# Antibody mutations against a PilZ domain-containing protein

Target, a PilZ domain-containing protein: MAAPKKRETRKSMKQPAWITLEGGFAVRHCLVQDISTAGAKLTLQDAAALPATIRLAFARDARTGRLCQVVWRRGASVGVKFIGK

Starting antibody Fv, with heavy (HC) and light (LC) chains each numbered sequentially: VH: EVQLVQSGAEVKKPGESLRISCKGSGYTLDNVFIEWVRQMPGKGLEWMGDIYPYLSVITYSPSFQGHVTISADKSISTAYLQWSSLKASDTAMYYCARNIEDTSNVFAYWGQGTLVTVSS VL: DIVMTQTPLSLPVTPGEPASISCKSSQSLYFEMLGINYLTWYLQKPGQSPQLLIYWASTRASGVPDRFSGSGSGTDFTLKISRVEAEDVGVYYCQNSVYLPYTFGQGTKLEIK

Structure prediction before any mutation:
């Protein structure tokens, strides 16, 4: 029997990132606290106010960002999954 | 000009408490990580943890979790490293460091170090 | 934890000659979202605090002479000094600066012989 393949591993980090909201005019600073190929955990002020869909950029240039869906919220933290480019 | 000035050397006995400080100037604490690094006598560098005061995020290396407390007071641009009960094995040089803005984890600015000696 | 392995641990060098230090990590330090290798080099001169030399594998920090260069990707990295000067003595550390906990290599002590 072949061993099962491992699931994607979340890697703990502290990467500054930027959230762009619908319309592209508002940018919010956040901290990426873990990441995988499928998603990330973010910490930010006013996490409860985020819409369900956001763009997450790893540089100040929002053109490099990824489209994300917010899948859970807890205090100042949110979990997102990557859904596009 | 960015500067990190640490509190002076300490000589303590086992069981005593201690808080050492790292005061920043030339910047605000809002948008930076303040890192703590231990160097035991004759040894290399060990990351202990950090604080991101803007979001009140504190992270500990697993080796130091529960053994030290990291905190900050933004009103005086100062970060702290604290022990509730020192051990002889805590004898070391302790550095604070600060990142380049918008780049976490790149320790660009370092304090002068605080030597802590714990002996009976 | 990511283990950082430096070689050599001791590096005696004649002034004016080149020096090279290897750093290998137990896991890749490449962050695909930015295309950056998060490998950092520091120098600790005798009696001093560490100072930043190189970040993102190959970017020299402000004020670092161009005789210092960094290269490599993934798990294999190199720091080179094209012509060693007396002021270059000290201990060189590489660091995983991407995934927690951040970890340092053992250090390479560069000495003038």
């Amino acid at each position: 029997m072949a061993a099962p393949k491992k699931r994607e591993t979340r890697k703990s980090m502290k990467q500054p990132a930027w959230i762009t909201l619908e319309g592209g005019f508002a940018v919010r600073h956040c901290l990426v606290q873990d990441i995988s190929t499928a998603g990330a955990k973010l910490t930010l002020q006013d996490a409860a106010a985020l819409p369900a869909t956001i763009r997450l950029a790893f540089a100040r240039d929002a053109r490099t960002g990824r489209l994300c869906q917010v899948v859970w919220r807890r205090g100042a933290s949110v979990g997102v999954k990557f859904i596009g480019k | 000009e960015v500067q990190l000035v640490q509190s002076g050397a300490e000589v303590k006995k086992p069981g005593e408490s201690l808080r050492i400080s790292c005061k920043g100037s030339g910047y605000t604490l809002d948008n930076v990580f303040i890192e703590w690094v231990r160097q035991m006598p004759g040894k290399g560098l060990e990351w202990m943890g950090d604080i991101y005061p803007y979001l009140s995020v504190i992270t500990y290396s697993p080796s130091f979790q529960g053994h030290v407390t990291i905190s900050a007071d933004k009103s005086i641009s100062t970060a702290y490293l604290q022990w509730s009960s020192l051990k002889a094995s805590d004898t070391a040089m302790y550095y604070c460091a600060r990142n380049i803005e918008d780049t976490s984890n790149v320790f660009a600015y370092w304090g002068q170090g605080t030597l802590v000696t714990v002996s009976s | 934890d990511i283990v950082m392995t430096q070689t050599p641990l001791s590096l005696p060098v004649t002034p004016g000659e080149p020096a090279s230090i290897s750093c290998k990590s137990s896991q890749s330090l490449y962050f695909e979202m930015l295309g950056i290798n998060y490998l950092t080099w520091y120098l600790q001169k005798p009696g001093q605090s560490p100072q930043l030399l190189i970040y993102w594998a190959s970017t020299r920090a402000s004020g670092v002479p161009d005789r210092f260069s960094g290269s490599g990707s993934g798990t294999d990295f190199t720091l080179k000094i094209s012509r060693v000067e007396a002021e270059d003595v000290g201990v060189y550390y590489c660091q995983n600066s991407v995934y927690l906990p951040y970890t340092f290599g053992q250090g390479t002590k560069l000495e003038i012989k």

Every structure and binding outcome here is a computed prediction, with nothing measured.

## The light-chain loops

Trial 1 makes LC L34M in CDR-L1, where the leucine rests against target Phe58. Consider the prediction, which leaves binding about level with the starting design. Methionine keeps the Phe58 contact, though the hydrogen bond from LC Tyr38 to target Gln15 disappears. Either hydrophobic side chain seems to serve, and the start remains the running best.

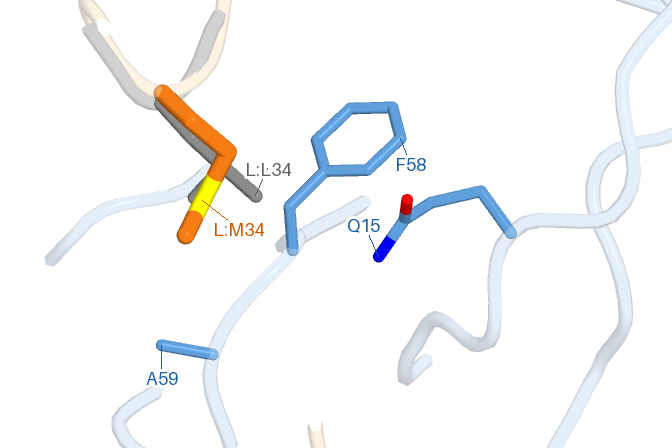
LC L34M near target Gln15, Phe58 and Ala59, with the old side chain gray, the new one orange and target residues blue. Only one of the repeated predictions is pictured each time, with dashes for its possible hydrogen bonds; a bond that most other predictions lack is treated as absent in the text.

Trial 2 pairs LC Y99F and L100M in CDR-L3. Tyr99 touches target Lys11 and Met13, while Leu100 lies along target Ser12, Met13 and Lys14 and makes a backbone hydrogen bond with Ser12. The predicted affinity flag is sharply down. The model cannot place the antibody reliably, so no contacts explain why such conservative changes cost so much. Both are dropped.

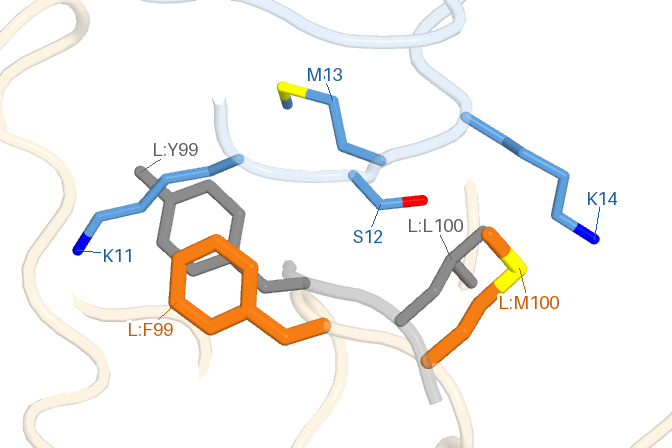
LC Y99F and L100M beside target Lys11, Ser12, Met13 and Lys14.

Trial 3 makes LC Y102L, replacing a CDR-L3 ring that presses against target Lys14. Here is what the mutation does: it raises predicted affinity. Leucine only grazes Lys14, but the lysine gains a salt bridge with HC Glu35 and a hydrogen bond with HC Asn105. LC Tyr38 loses its bond to target Gln15. The smaller side chain may let Lys14 settle among polar partners. This becomes the running best.

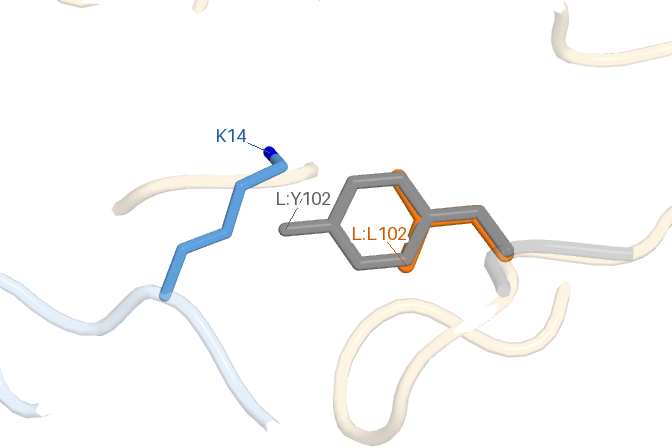
LC Y102L beside target Lys14.

Trial 4 combines LC M33F and Y99W. Met33 sits against target Ile35, Phe58 and Phe82, and Tyr99 against target Lys11 and Met13. Consider this pair, which is predicted to improve binding. Both new residues keep the old contacts, while Phe33 adds target Arg66 and Trp99 reaches target Ile35. Broader rings plausibly cover this largely hydrophobic patch better, though their separate contributions are unknown. Both join the running best.

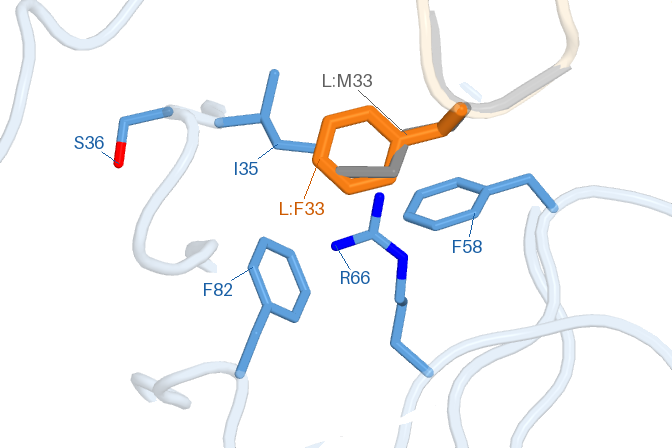
LC M33F among target Ile35, Ser36, Phe58, Arg66 and Phe82.

## The heavy-chain loops and their neighbors

Trial 5 makes HC Y54R in CDR-H2. In the running best, this tyrosine touches target His29 and Gln45 and has a backbone hydrogen bond with Gln45. The computed affinity flag is flat. Arginine keeps only His29, and HC Thr59 loses touch with target Lys14, which suggests those lost contacts contribute little. Tyrosine stays.

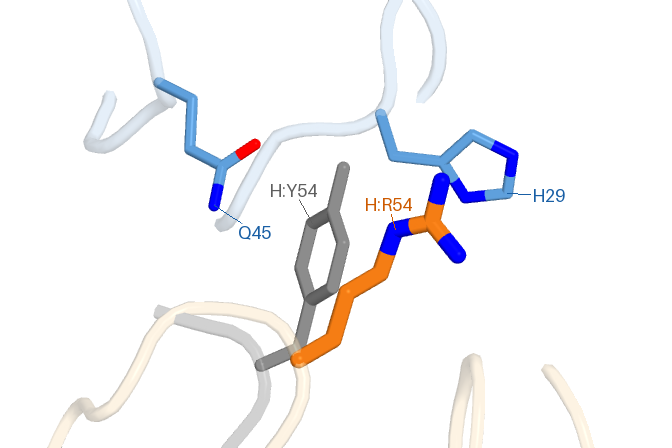
HC Y54R near target His29 and Gln45.

Trial 6 pairs HC E35D with LC F31L. Glu35 forms a salt bridge with target Lys14, and Phe31 lies against target Met13, Ile35 and Phe58. Here is the pair's effect: predicted affinity falls steeply. Asp35 preserves the bridge, but Leu31 reaches only Ile35. HC Ser104 gains a hydrogen bond to target Gln15, while HC Tyr54 and Thr59 lose packing. Reduced hydrophobic coverage is a plausible cause, although the shorter acid could also matter. Neither is kept.

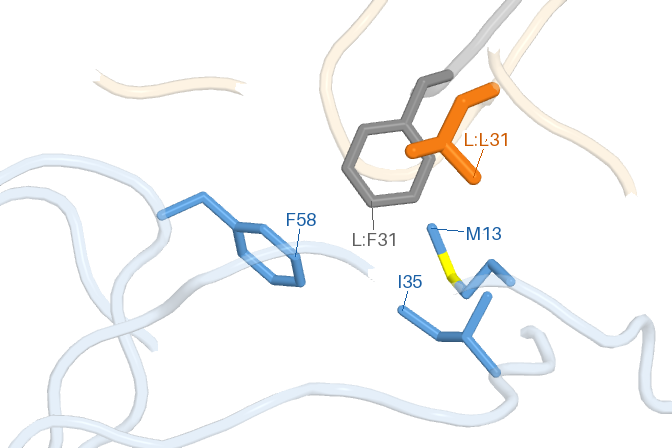
LC F31L with target Met13, Ile35 and Phe58.

Trial 7 makes HC F33M in CDR-H1, where the ring meets target Lys14, Pro16 and Leu31. Consider the modelled result, which is weaker binding. Methionine touches the same residues, so the contacts do not explain the loss. A rigid, flat ring may simply fit better than a flexible chain. Phenylalanine stays.

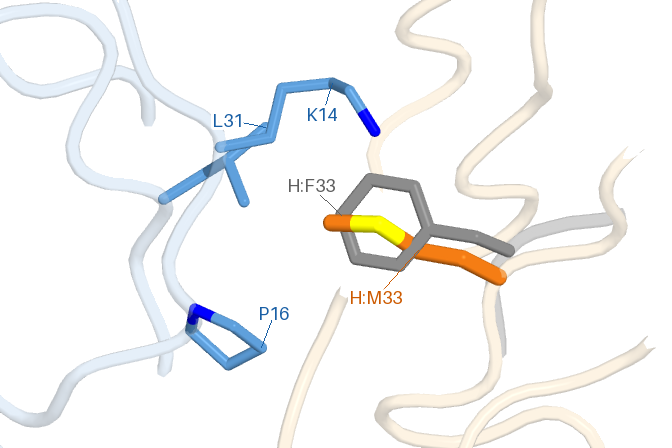
HC F33M against target Lys14, Pro16 and Leu31.

Trial 8 combines HC S104D with the reversion LC L102Y. Ser104, in CDR-H3, hydrogen-bonds to the backbone of target Lys14 and touches target Pro16, while Leu102 only skims Lys14. The predicted affinity flag is down. Asp104 holds no lasting contact, and although Tyr102 meets Lys14 again, HC Asn105 loses its bond to the lysine. HC Tyr54 also leaves target Gln45. The reversion undoes the mutation favored in trial 3, and aspartate lacks serine's donor hydroxyl, so both may contribute. Neither is carried forward.

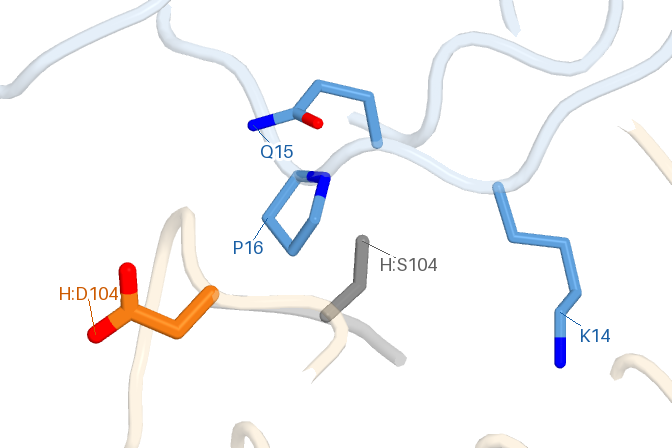
HC S104D near target Lys14, Gln15 and Pro16.

## Around target Ile35 and Phe58

Trial 9 makes LC L34I and Y38Q. Leu34 touches target Phe58, and Tyr38 now only brushes target Gln15. Here is what they do together: they leave predicted affinity about the same. Both new residues behave like the old ones. HC Asn31, HC Asn105 and LC Phe31 gain packing with target His29, Lys14 and Gln15 respectively, while HC Thr59 leaves Lys14. LC position 34 again appears tolerant of a similar hydrophobic residue. The running best stands.

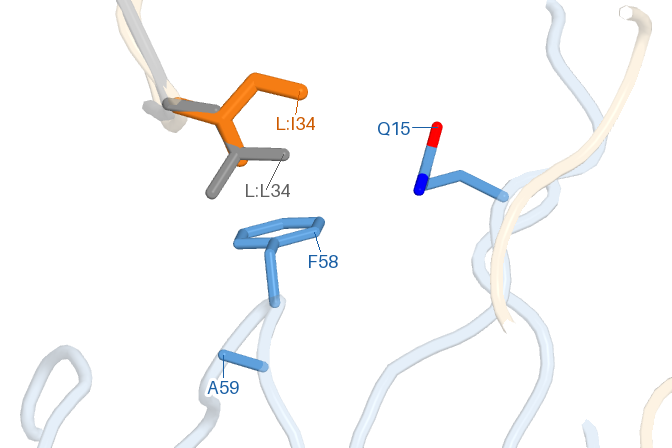
LC L34I near target Gln15, Phe58 and Ala59.

Trial 10 pairs HC Y54D with the reversion LC W99Y. Tyr54 contacts target His29 and Gln45, and Trp99 spans target Lys11, Met13 and Ile35. Consider this combination, which is expected to worsen binding. Asp54 retains only the backbone bond to Gln45, and Tyr99 falls short of Ile35. Among other shifts, HC Leu55 loses target Thr43. Both positions give up packing, so either could be responsible, and both mutations are set aside.

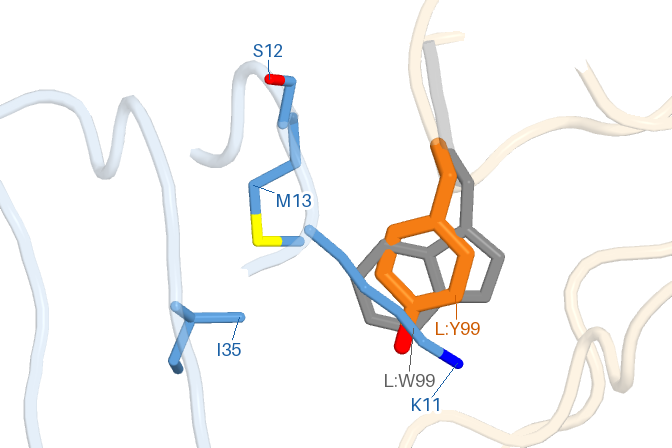
LC W99Y beside target Lys11, Ser12, Met13 and Ile35.

Trial 11 combines HC D50E and LC W99E. Asp50, in CDR-H2, lies against target Lys14 and forms a salt bridge with it, while Trp99 covers target Lys11, Met13 and Ile35. The computed affinity flag is far down, and no dependable binding arrangement emerges. Glutamate is probably a poor substitute for a ring beside Met13 and Ile35, and the longer acid at HC position 50 might crowd Lys14. Neither is kept.

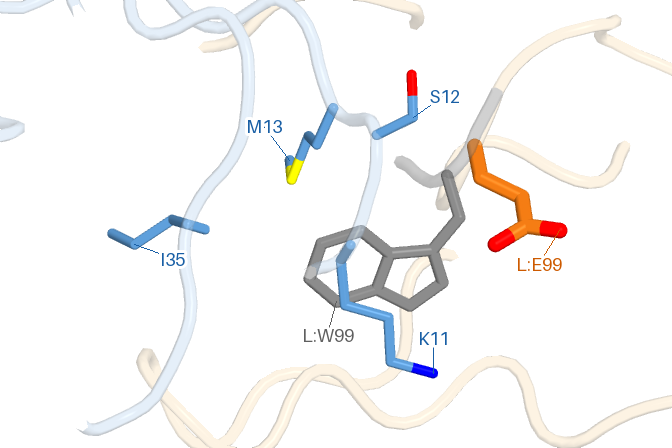
LC W99E near target Lys11, Ser12, Met13 and Ile35.

Trial 12 makes HC N31T and LC F33R. Asn31 has only a glancing contact with target His29, whereas Phe33 nestles among target Ile35, Phe58, Arg66 and Phe82. Here is the result: predicted affinity drops heavily. The complex is too uncertain to yield contacts. A positive charge on a hydrophobic patch next to Arg66 would be unfavorable, but the threonine cannot be ruled out. Both are discarded.

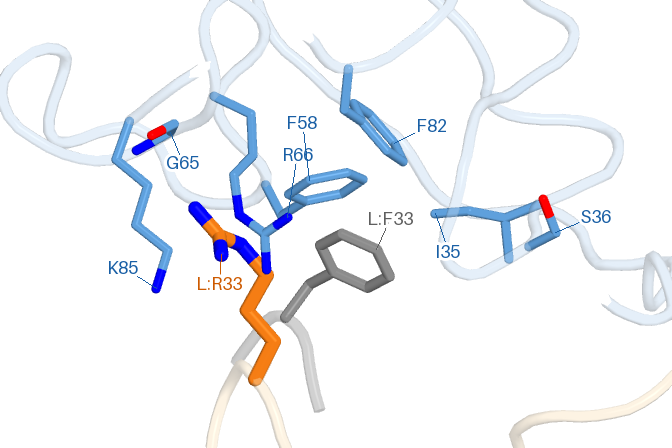
LC F33R laid onto the earlier design's pose, near target Ile35, Ser36, Phe58, Gly65, Arg66, Phe82 and Lys85.

Trial 13 makes LC S28P at a CDR-L1 position with no persistent target contact. Consider the prediction, which leaves binding essentially alone. Proline also stays clear of the target, probably explaining the tolerance despite small packing shifts in the heavy chain. Serine is retained.

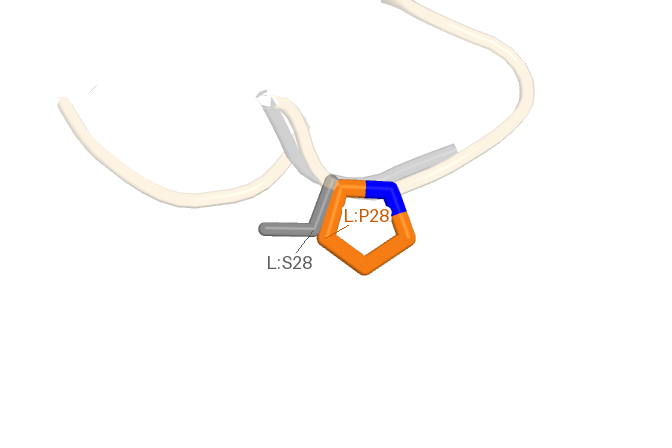
LC S28P, with no target residue close enough to be drawn.

## Around target Met13, Lys14 and Gln15

Trial 14 pairs HC D50N with LC F31Y. Asp50 bridges to target Lys14, and Phe31 touches target Met13, Ile35 and Phe58. The predicted affinity flag is strongly down. The antibody shifts on the target, Asn50 makes no stable contact, and Tyr31 misses Phe58. The salt bridge from HC Glu35 to Lys14 and the bond from HC Tyr54 to target Gln45 also go. The added hydroxyl may suit the hydrophobic patch poorly, or asparagine may disturb the lysine's site. Neither is adopted.

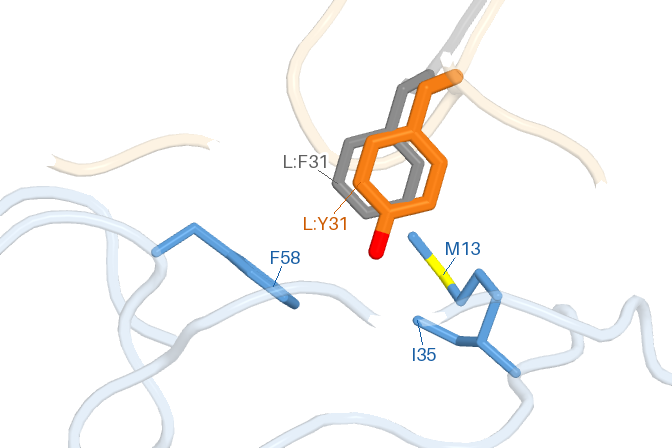
LC F31Y with target Met13, Ile35 and Phe58.

Trial 15 makes LC Y38L and L100Y. Tyr38 is at the fringe of target Gln15, and Leu100 runs along target Ser12 to Lys14. Here is their effect: they lower predicted affinity. Leu38 loses steady contact, while Tyr100 keeps leucine's contacts, including the backbone bond to Ser12. LC Phe31 gains Gln15, but HC Tyr54 loses target His29 and its bond to target Gln45. The contacts offer no clear explanation, and both mutations are dropped.

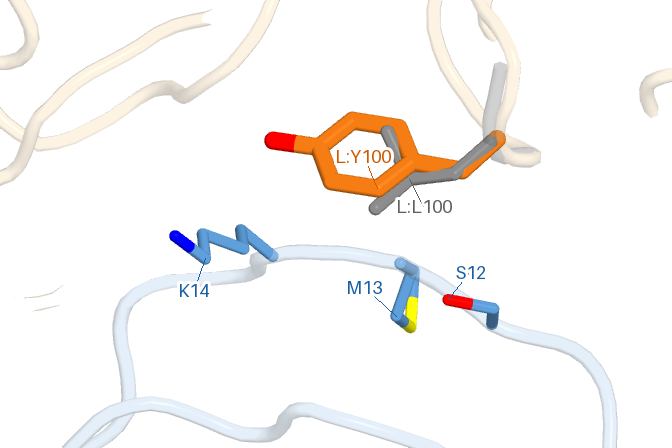
LC L100Y along target Ser12, Met13 and Lys14.

Trial 16 combines HC D50S and LC Y38Q. Asp50 shares target Lys14 with HC Glu35, and Tyr38 lightly touches target Gln15. Consider this pair, which is predicted to strengthen binding. Ser50 gives up the salt bridge but stays against Lys14, and Gln38 remains marginal. As in trial 9, HC Asn105 packs against Lys14, LC Phe31 reaches Gln15 and HC Thr59 withdraws. That earlier pairing of Y38Q was neutral, which hints at a role for serine without isolating it. With Glu35 balancing the lysine's charge, a small neighbor may fit better than a second acid. Both enter the running best.

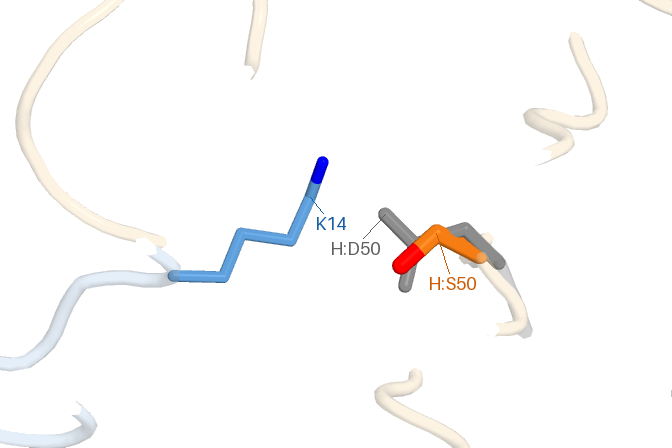
HC D50S beside target Lys14.

## The whole interface

The best design overall carries HC D50S and LC M33F, Y38Q, Y99W and Y102L. It is predicted to bind far better than the start, with a confidently modelled interface.

Final sequences: VH: EVQLVQSGAEVKKPGESLRISCKGSGYTLDNVFIEWVRQMPGKGLEWMGSIYPYLSVITYSPSFQGHVTISADKSISTAYLQWSSLKASDTAMYYCARNIEDTSNVFAYWGQGTLVTVSS VL: DIVMTQTPLSLPVTPGEPASISCKSSQSLYFEFLGINQLTWYLQKPGQSPQLLIYWASTRASGVPDRFSGSGSGTDFTLKISRVEAEDVGVYYCQNSVWLPLTFGQGTKLEIK

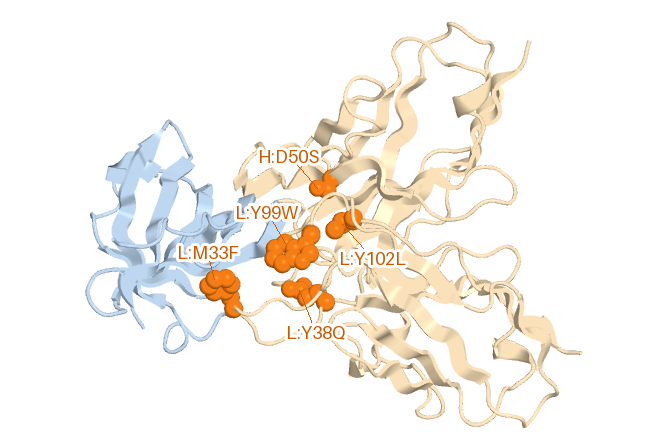
The final complex, with the target pale blue, the binder pale orange and side chains that differ from the start as orange spheres.

Around target Lys14, the predictions favor an acid at HC Glu35, hydrogen bonds from HC Ser104 and Asn105, and modest side chains at HC Ser50 and LC Leu102. They also favor the ring of HC Phe33, which spans target Lys14, Pro16 and Leu31.

On the patch formed by target Met13, Ile35, Phe58 and Phe82, they favor aromatic coverage from LC Phe31, Phe33 and Trp99, with LC Leu100 lying along target Ser12 to Lys14. HC Tyr52, Leu55 and Val57 against target Leu31, and the salt bridge from HC Asp102 to target Arg60, persist but are untested. LC positions 28 and 34 and HC position 54 tolerate some change.

The predictions argue against methionine at HC position 33. More tentatively, because these changes come in pairs, they discourage charges at LC positions 33 and 99, replacing LC Phe31 or Leu100, an acid at HC position 104, and glutamate or asparagine at HC position 50.